Antibody edits against a ribosomal subunit interface protein

The target is the ribosomal subunit interface protein from Echinimonadaceae, possibly just one domain of it.

Target sequence: MNIEITCKTMPVTPSIREHISYAFSKLERLDVQLINPRVVIEKDGNDIMVEARILTPGNEIFAKANHENFQTATNRLVDKLKQQVIRHRGKQTTARTQAA

Starting antibody Fv, numbered sequentially along each chain: VH: EVKLEESGGGLVQPGGSMKLSCAASGFTVGDQSMDWVRQSPEKGLEWVAEIDLDGDGIAIHYAESVKGRFTVSRDDSKSSVYLQMNSLRAEDTGIYYCSGFPPGYWGQGTLVTVSA VL: QVVLTQSPGIMSASPGEKVTITCSASSSVNAIYWFQQKPGTSPKLWIYSTSNLVSGVPARFRGSGSGTSYSLTISRMEAEDAATYYCQQSSINTITFGGGTKLEIK

Computed backbone of the complex, before any changes:
């Protein structure tokens, strides 16, 4: 998964890039195509804000998370994106069953 | 620095029980996915169980071969994850590792031998 | 469940030789992870999300593939690369590993 990472208030170090890429690899467990993932990182007071925008077939998912710890903020962001994918697939599965 | 240390392995008879522990340092176990993976000469690496985030709760998954016999849990105050193994069988013999995401840390493993 | 078949099971390579290890999935997967294991040690994540090298992994390593066909390639074999390599895939509620490829130095 190629991820476009922008950091508004700090450099994107190799460590930051590796952590985001590895955390987002968790979304690959979902049976859905993920297109053009974009992540924005910025300092928000004492917190680090992370946000992501990802295209999926027929949809776009977006989430934000804030935490003082970068790894925690990233893990929570990925969990929020995961929940959106799962919710969307649940709606699609129900619609297919009903339309039959 | 992230470290994972497994403990609690040993010799046990078929049908017996054993509880494994995984102590983590350098991160909070409740903030990431934690997995149990075992290794034997016969089967190689085999995933056993996972405990992960699920919104404000937890998500737990088990390999089919251990469902109903094994239970994973965690204790955030002790920074630890546990694997309770019941109704043990010879095919459960192996080295048990805990693993965390990210960045994919593995402990050194603890040996479980199920033998009469 | 998805079965991962690694090939070859065992191989030898001379220093400087190109090495290719394959991982074939019984059904399409989104990504493959590669682990390196040396005797007496735990497995180490080596390549994640099919093609991304873990920090500290030598640049001579490459991961590639899609669908049901994936590979790990070493452009020029080094003695330190001798190890067993495992592929892994993940789905929402299951994880499976390949049987391993033992790579030996000649």
């Amino acid at each position: 998964m190629n991820i476009e990472i922008t950091c508004k208030t700090m450099p994107v170090t190799p460590s930051i890039r590796e952590h985001i890429s590895y955390a987002f690899s968790k979304l690959e467990r979902l049976d859905v195509q993920l297109i053009n993932p974009r992540v924005v990182i910025e300092k928000d007071g004492n917190d680090i804000m992370v946000e992501a925008r990802i295209l999926t077939p027929g949809n776009e998912i977006f989430a934000k998370a804030n935490h003082e710890n970068f790894q925690t903020a990233t893990n929570r962001l990925v969990d929020k994106l995961k929940q959106q994918v799962i919710r969307h697939r649940g709606k699609q599965t129900t619609a297919r069953t009903q339309a039959a | 620095e992230v470290k994972l240390e497994e403990s609690g392995g040993g010799l046990v008879q078929p049908g017996g029980s054993m509880k494994l522990s995984c102590a983590a340092s350098g991160f909070t176990v409740g903030d990431q996915s934690m997995d149990w993976v075992r290794q034997s000469p016969e089967k190689g690496l085999e995933w056993v169980a996972e405990i992960d985030l699920d919104g404000d709760g937890i998500a737990i998954h088990y390999a089919e071969s251990v469902k109903g016999r094994f239970t994973v849990s965690r204790d955030d105050s002790k920074s630890s994850v546990y694997l309770q193994m019941n109704s043990l069988r010879a095919e459960d013999t192996g080295i048990y590792y805990c693993s965390g995401f990210p960045p994919g840390y593995w402990g050194q493993g603890t040996l479980v031998t199920v033998s009469a | 469940q998805v079965v991962l078949t690694q090939s070859p099971g065992i191989m030898s390579a001379s220093p400087g030789e190109k090495v290719t290890i394959t991982c074939s999935a019984s059904s399409s997967v989104n990504a493959i992870y590669w682990f390196q294991q040396k005797p007496g040690t735990s497995p180490k994540l080596w390549i994640y999300s099919t093609s991304n090298l873990v920090s500290g992994v030598p640049a001579r390593f490459r991961g590639s593939g899609s669908g049901t066909s994936y590979s790990l390639t070493i452009s020029r074999m080094e003695a330190e690369d001798a190890a067993t390599y495992y592929c892994q895939q993940s789905s929402i509620n299951t994880i499976t590993f390949g049987g391993g490829t033992k790579l030996e130095i000649k």

No experiment stands behind any of this; the structures and binding outcomes are all predictions.

The way I see it, light S49G is a predicted loss for binding. The serine in CDR-L2 hydrogen-bonds to target E28, and the glycine mutant cannot be placed reliably. Glycine has no hydroxyl to offer the carboxylate, which probably explains the drop.

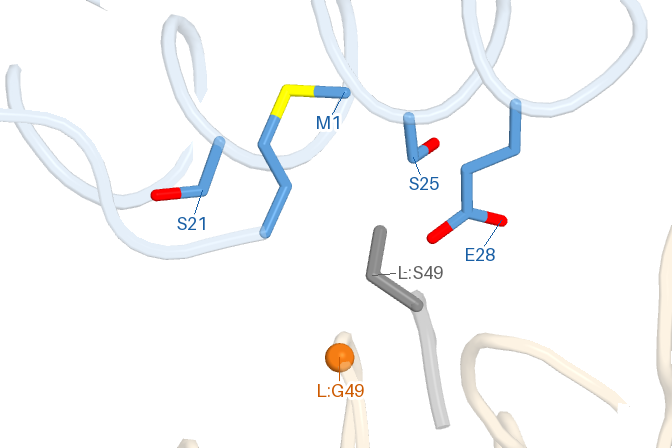
Light S49G near target S21, S25 and E28, with the old side chain gray, the new one orange and target residues blue. Dashes in these pictures mark polar contacts in a single prediction; a bond that most other predictions lack is treated as absent in the text.

The heavy P103W mutant is modelled as the stronger binder and becomes the best design so far. The proline in CDR-H3 rests against target Y22, whereas the tryptophan makes no lasting contact here. The contacts don't explain the gain; replacing a rigid proline may let the loop settle differently.

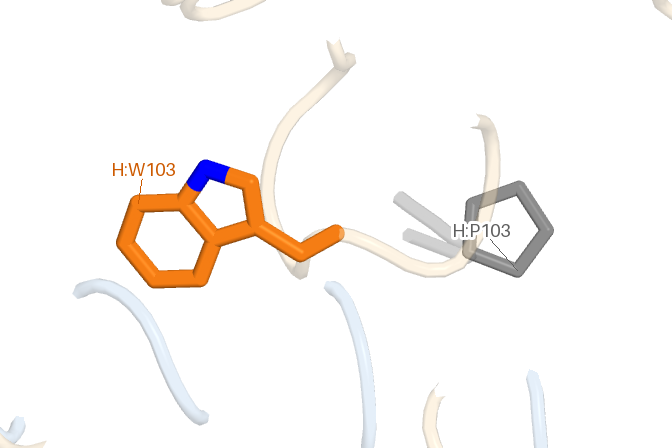
Heavy P103W, with the old binder laid onto the new pose and no target residue close enough to draw.

Here's what heavy L53I + heavy G55N + light N52F does: it sharply lowers predicted affinity. In CDR-H2, L53 packs against target D79 and its backbone bonds to target K82, while the G55 backbone bonds to D79. Light N52 has no regular partner. The mutant has no trustworthy pose, and I can't separate the edits.

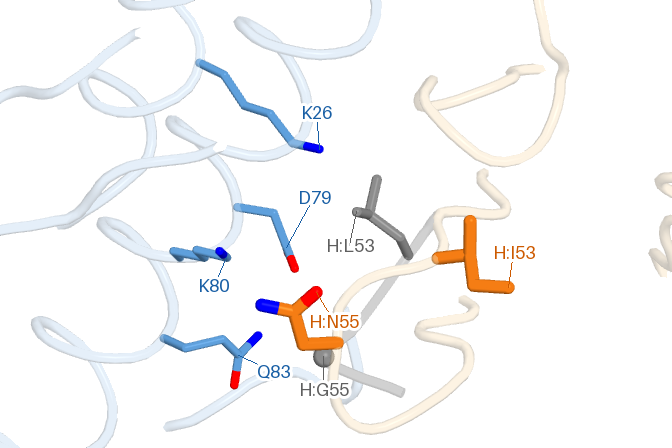
Heavy L53I + G55N laid onto the earlier design's pose, near target K26, D79, K80 and Q83.

Light A31V comes out as a large loss for computed binding. The alanine in CDR-L1 sits against target E28, and with valine the complex becomes uncertain. I suspect there is room for a methyl group but not a branched side chain.

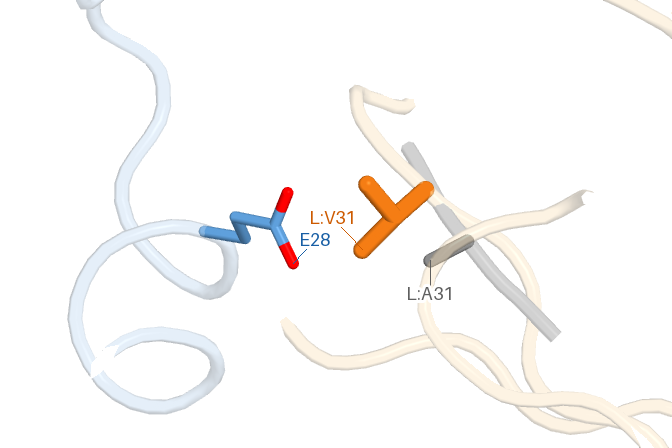
Light A31V beside target E28.

Built from the best design so far, heavy D56G + heavy G104Y + light N52F is the stronger binder in the model, and all three edits carry forward. None of the replaced residues holds a steady contact at this stage. Now heavy Y104 hydrogen-bonds to target E18 and packs against E18 and Y22, light F52 lies against target M1, and heavy G56 grazes target D79. Light N30 loses its bond to the target L30 backbone. The added aromatic surface plausibly helps, as might removing an acid near D79, but the credit is shared.

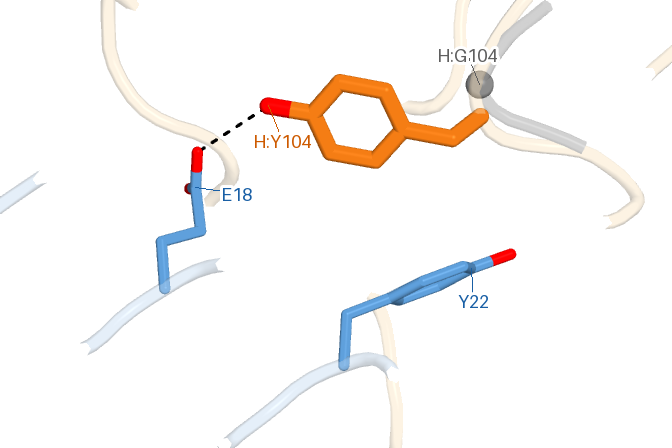
Heavy G104Y with target E18 and Y22.

Here's what heavy G55N does alone: it leaves predicted affinity about unchanged. The backbone bond to target D79 survives, and the asparagine adds packing against target Q83 to no evident benefit. Glycine stays.

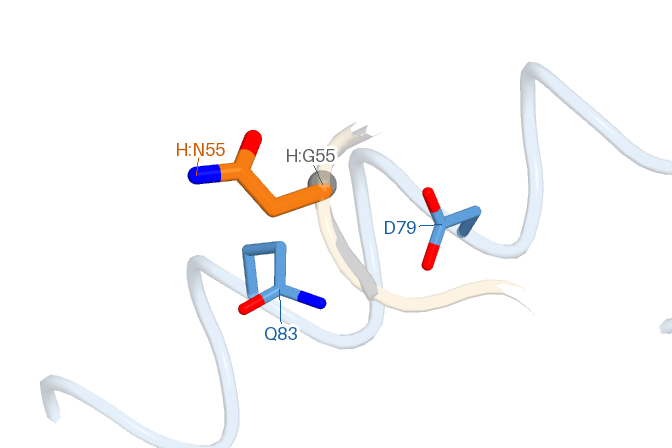
Heavy G55N with target D79 and Q83.

To my eye, heavy G55R + heavy F101L + light I92K is a severe predicted loss. Heavy G55 bonds to target D79, heavy F101 lies across target H19, Y22 and A23, and light I92 pairs backbones with target R29 while packing on L30. No convincing pose remains. Shrinking the ring or putting a lysine near R29 could each hurt, though no edit is isolated.

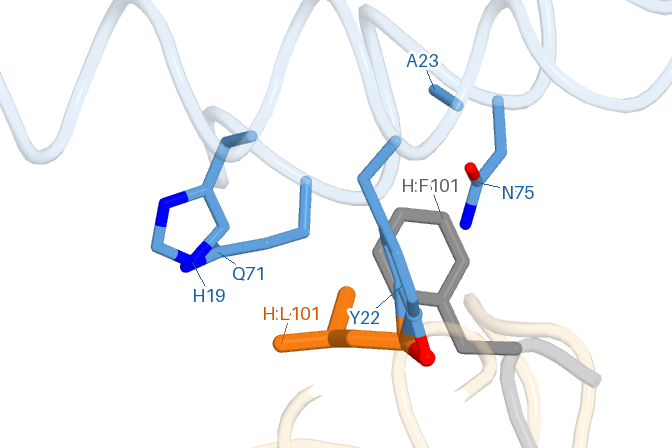
Heavy F101L among target H19, Y22, A23, Q71 and N75.

The heavy P102S mutant is modelled as a far weaker binder than the best design so far. The proline only brushes target Y22, yet the serine version finds no dependable placement. So little contact can hardly explain that, and I infer that this proline shapes CDR-H3.

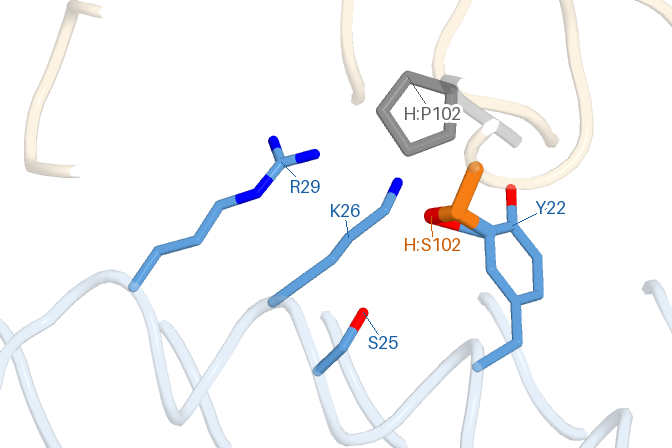
Heavy P102S near target Y22, S25, K26 and R29.

Light Y48N cuts computed affinity steeply. This framework tyrosine hydrogen-bonds to target S21 and packs against S21 and Y22; with asparagine, the pose is unresolved. A short amide presumably can neither reach as far nor cover that helix face.

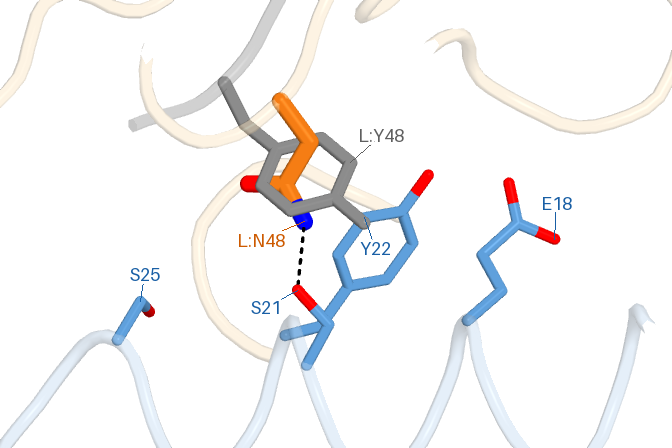
Light Y48N near target E18, S21, Y22 and S25.

The way I see it, heavy Y104H is a major loss for predicted binding. Histidine still packs against target Y22 but gives up both the hydrogen bond and the packing with target E18. Light Y33 gains packing on target S25 and a bond to E28, without rescuing it. A ring alone seems insufficient; tyrosine's reach and hydroxyl probably matter.

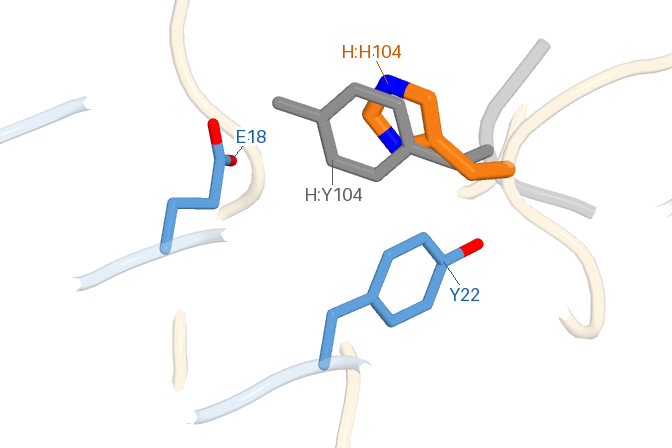
Heavy Y104H with target E18 and Y22.

Set against the best design so far, heavy D54W + light N30Y + light Y33F is predicted to bind much more weakly. Heavy D54 hydrogen-bonds to target Q83, light N30 to target D31 and the E28 backbone, and light Y33 to target S25 while packing on Y22. Each edit removes or displaces a polar group, but without a credible pose I can't apportion the damage.

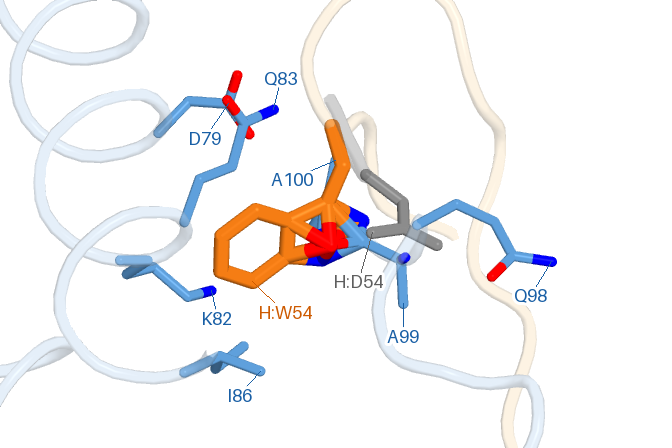
Heavy D54W near target D79, K82, Q83 and I86.

Here's what heavy D54E + heavy P102G + light F52N does: it lowers modelled affinity greatly. It lengthens the acid that bonds to target Q83, loosens the loop beside target Y22 and removes the ring on target M1. The placement becomes doubtful. Losing the proline is a reasonable suspect given P102S, though not tested alone here.

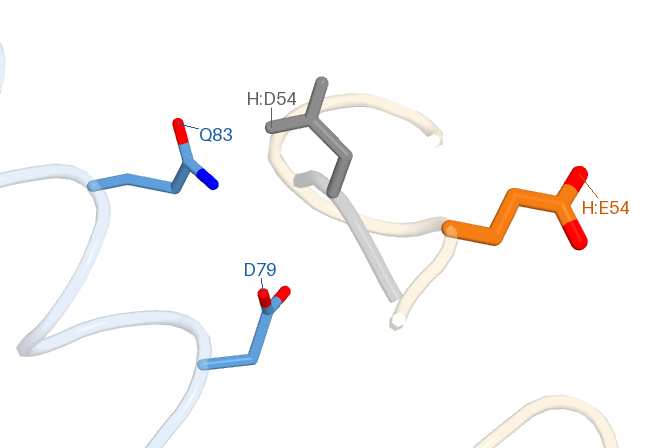
Heavy D54E laid onto the earlier design's pose, beside target D79 and Q83.

I read heavy G55M + light Y33F + light I95L as a large predicted loss. Methionine trades the backbone bond to target D79 for packing on target Q83 and I86, and heavy D54 loses its bond to Q83. Phenylalanine stays against target Y22 and packs on S25 instead of bonding to it. Light L95, like the isoleucine, only skims target R29. The new greasy contacts may be poor compensation for the disturbed CDR-H2 bonds.

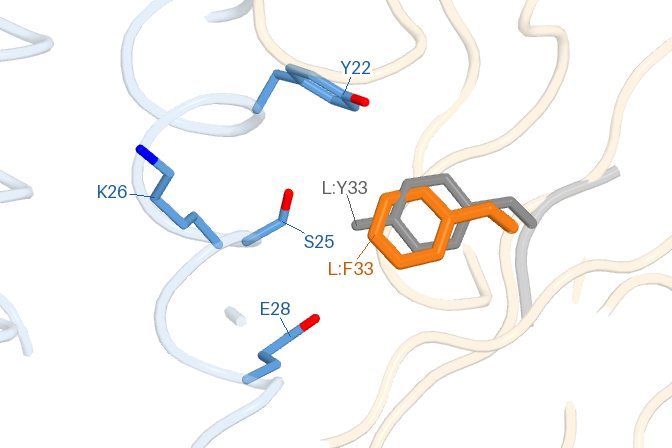
Light Y33F with target Y22, S25, K26 and E28.

The heavy D52S + heavy Y104W + light A31P mutant is by far the weaker binder in the prediction. It removes heavy D52's salt bridge to target K82 and the tyrosine hydroxyl that meets target E18, and it puts proline where alanine grazes target E28. No reliable complex emerges, and any of these could be responsible.

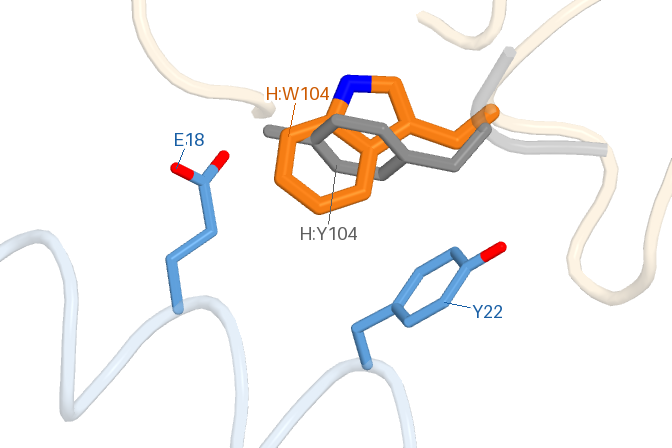
Heavy Y104W with target E18 and Y22.

Heavy T28S + light Y33T raises computed affinity, and both edits join the best design so far. Heavy position 28 has no steady contact before or after. Light T33 gives up the tyrosine's packing on target Y22 and its bond to S25. The gains appear elsewhere: heavy S33 bonds to target K26, and heavy F101 reaches target N75. Perhaps removing the bulky ring lets the heavy chain seat better, though the edits come as a pair.

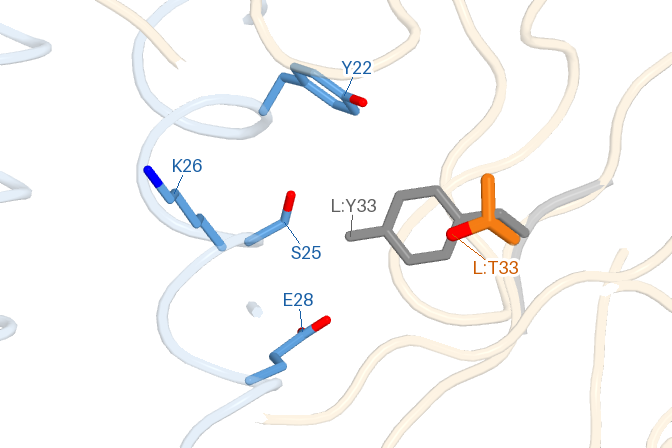
Light Y33T near target Y22, S25, K26 and E28.

The way I see it, heavy G30S + heavy L53I + heavy G55N is a deep loss for modelled binding. Position 30 stays out of contact. I53 still packs on target D79 but loses the backbone bond to K82, and N55 swaps its D79 bond for packing on target Q83. Heavy S33 and D54 lose their bonds to target K26 and Q83, while light S91 gains a backbone bond to target R29. Since G55N alone is neutral earlier, I suspect L53I, which appears in both this and another much weaker mutant, but never alone.

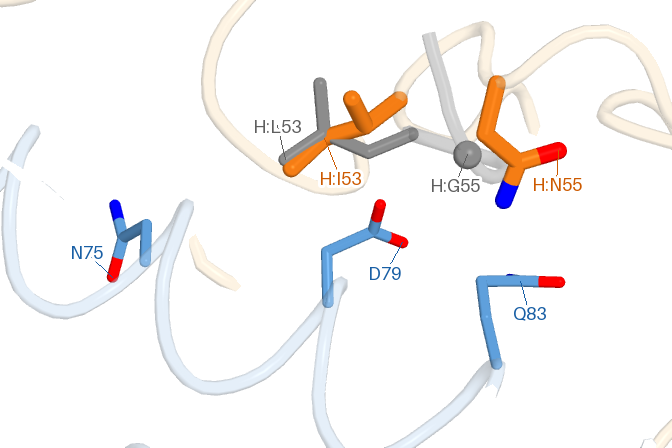
Heavy L53I + G55N with target N75, D79 and Q83.

The heavy Y104S mutant is predicted to bind far more weakly than the best design so far. Tyrosine bonds to target E18 and packs on Y22, whereas serine leaves the pose unsettled. Together with the histidine result, this suggests the position needs both the ring and a hydroxyl held at its far end.

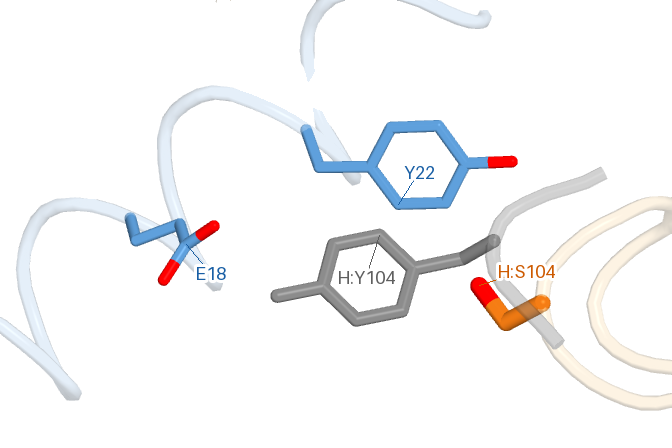
Heavy Y104S with target E18 and Y22.

Here's what heavy D54E + heavy G55N + light T33Y does: it lowers predicted affinity. Glutamate leaves target Q83 to pack and form a salt bridge with target R96, and asparagine packs on Q83 instead of bonding to target D79. The restored tyrosine regains target Y22 and S25, but heavy P102 loses its backbone bond to Y22. The new salt bridge apparently doesn't make up for the combined changes.

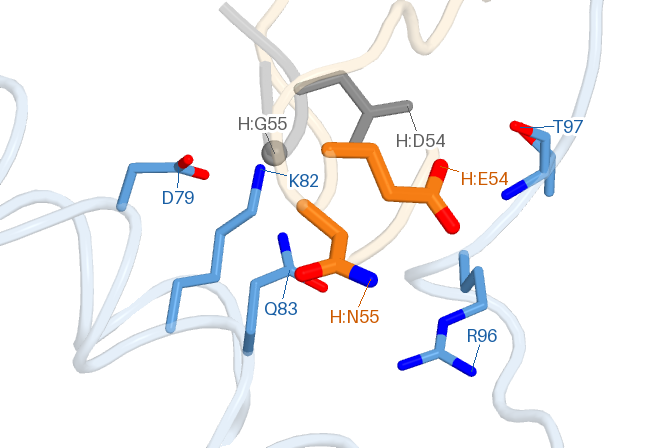
Heavy D54E + G55N with target D79, K82, Q83 and R96.

The best design overall carries heavy T28S + D56G + P103W + G104Y and light Y33T + N52F. It is predicted to bind far better than the start, with a confidently modelled interface.

Final sequence: VH: EVKLEESGGGLVQPGGSMKLSCAASGFSVGDQSMDWVRQSPEKGLEWVAEIDLDGGGIAIHYAESVKGRFTVSRDDSKSSVYLQMNSLRAEDTGIYYCSGFPWYYWGQGTLVTVSA VL: QVVLTQSPGIMSASPGEKVTITCSASSSVNAITWFQQKPGTSPKLWIYSTSFLVSGVPARFRGSGSGTSYSLTISRMEAEDAATYYCQQSSINTITFGGGTKLEIK

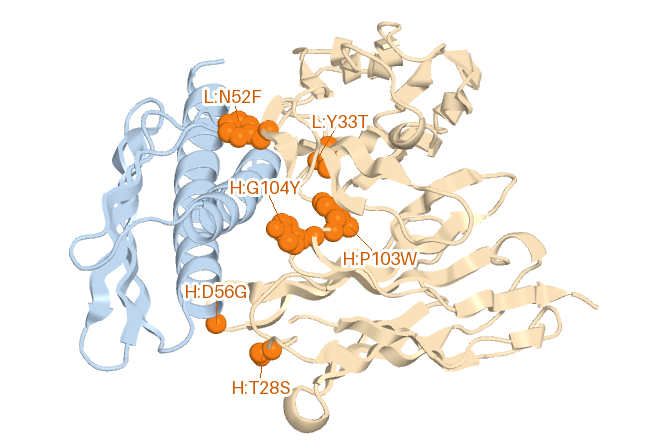
The whole final complex, with the target pale blue, the binder pale orange and side chains that differ from the start as orange spheres.

The predictions favor aromatic cover around target Y22, from heavy F101, heavy Y104 and light Y48, with the tyrosine hydroxyls reaching target E18 and S21. They favor proline at heavy 102 and tryptophan at heavy 103, which in the final model packs on target R29. Near target E28 they prefer small residues, serine at light 49 and alanine at light 31. Threonine at light 33 and phenylalanine at light 52, against target M1 and N2, are favored only as parts of combinations.

The final model also meets target R76, R29 and K26 with the acids heavy D31, E50 and D52, and holds target D79, K82 and Q83 through heavy L53, D54 and G55, though most of these positions are never tested singly. The predictions argue against shortening the tyrosines at heavy 104 and light 48, replacing heavy P102, enlarging light A31, or trading the CDR-H2 hydrogen bonds for extra packing.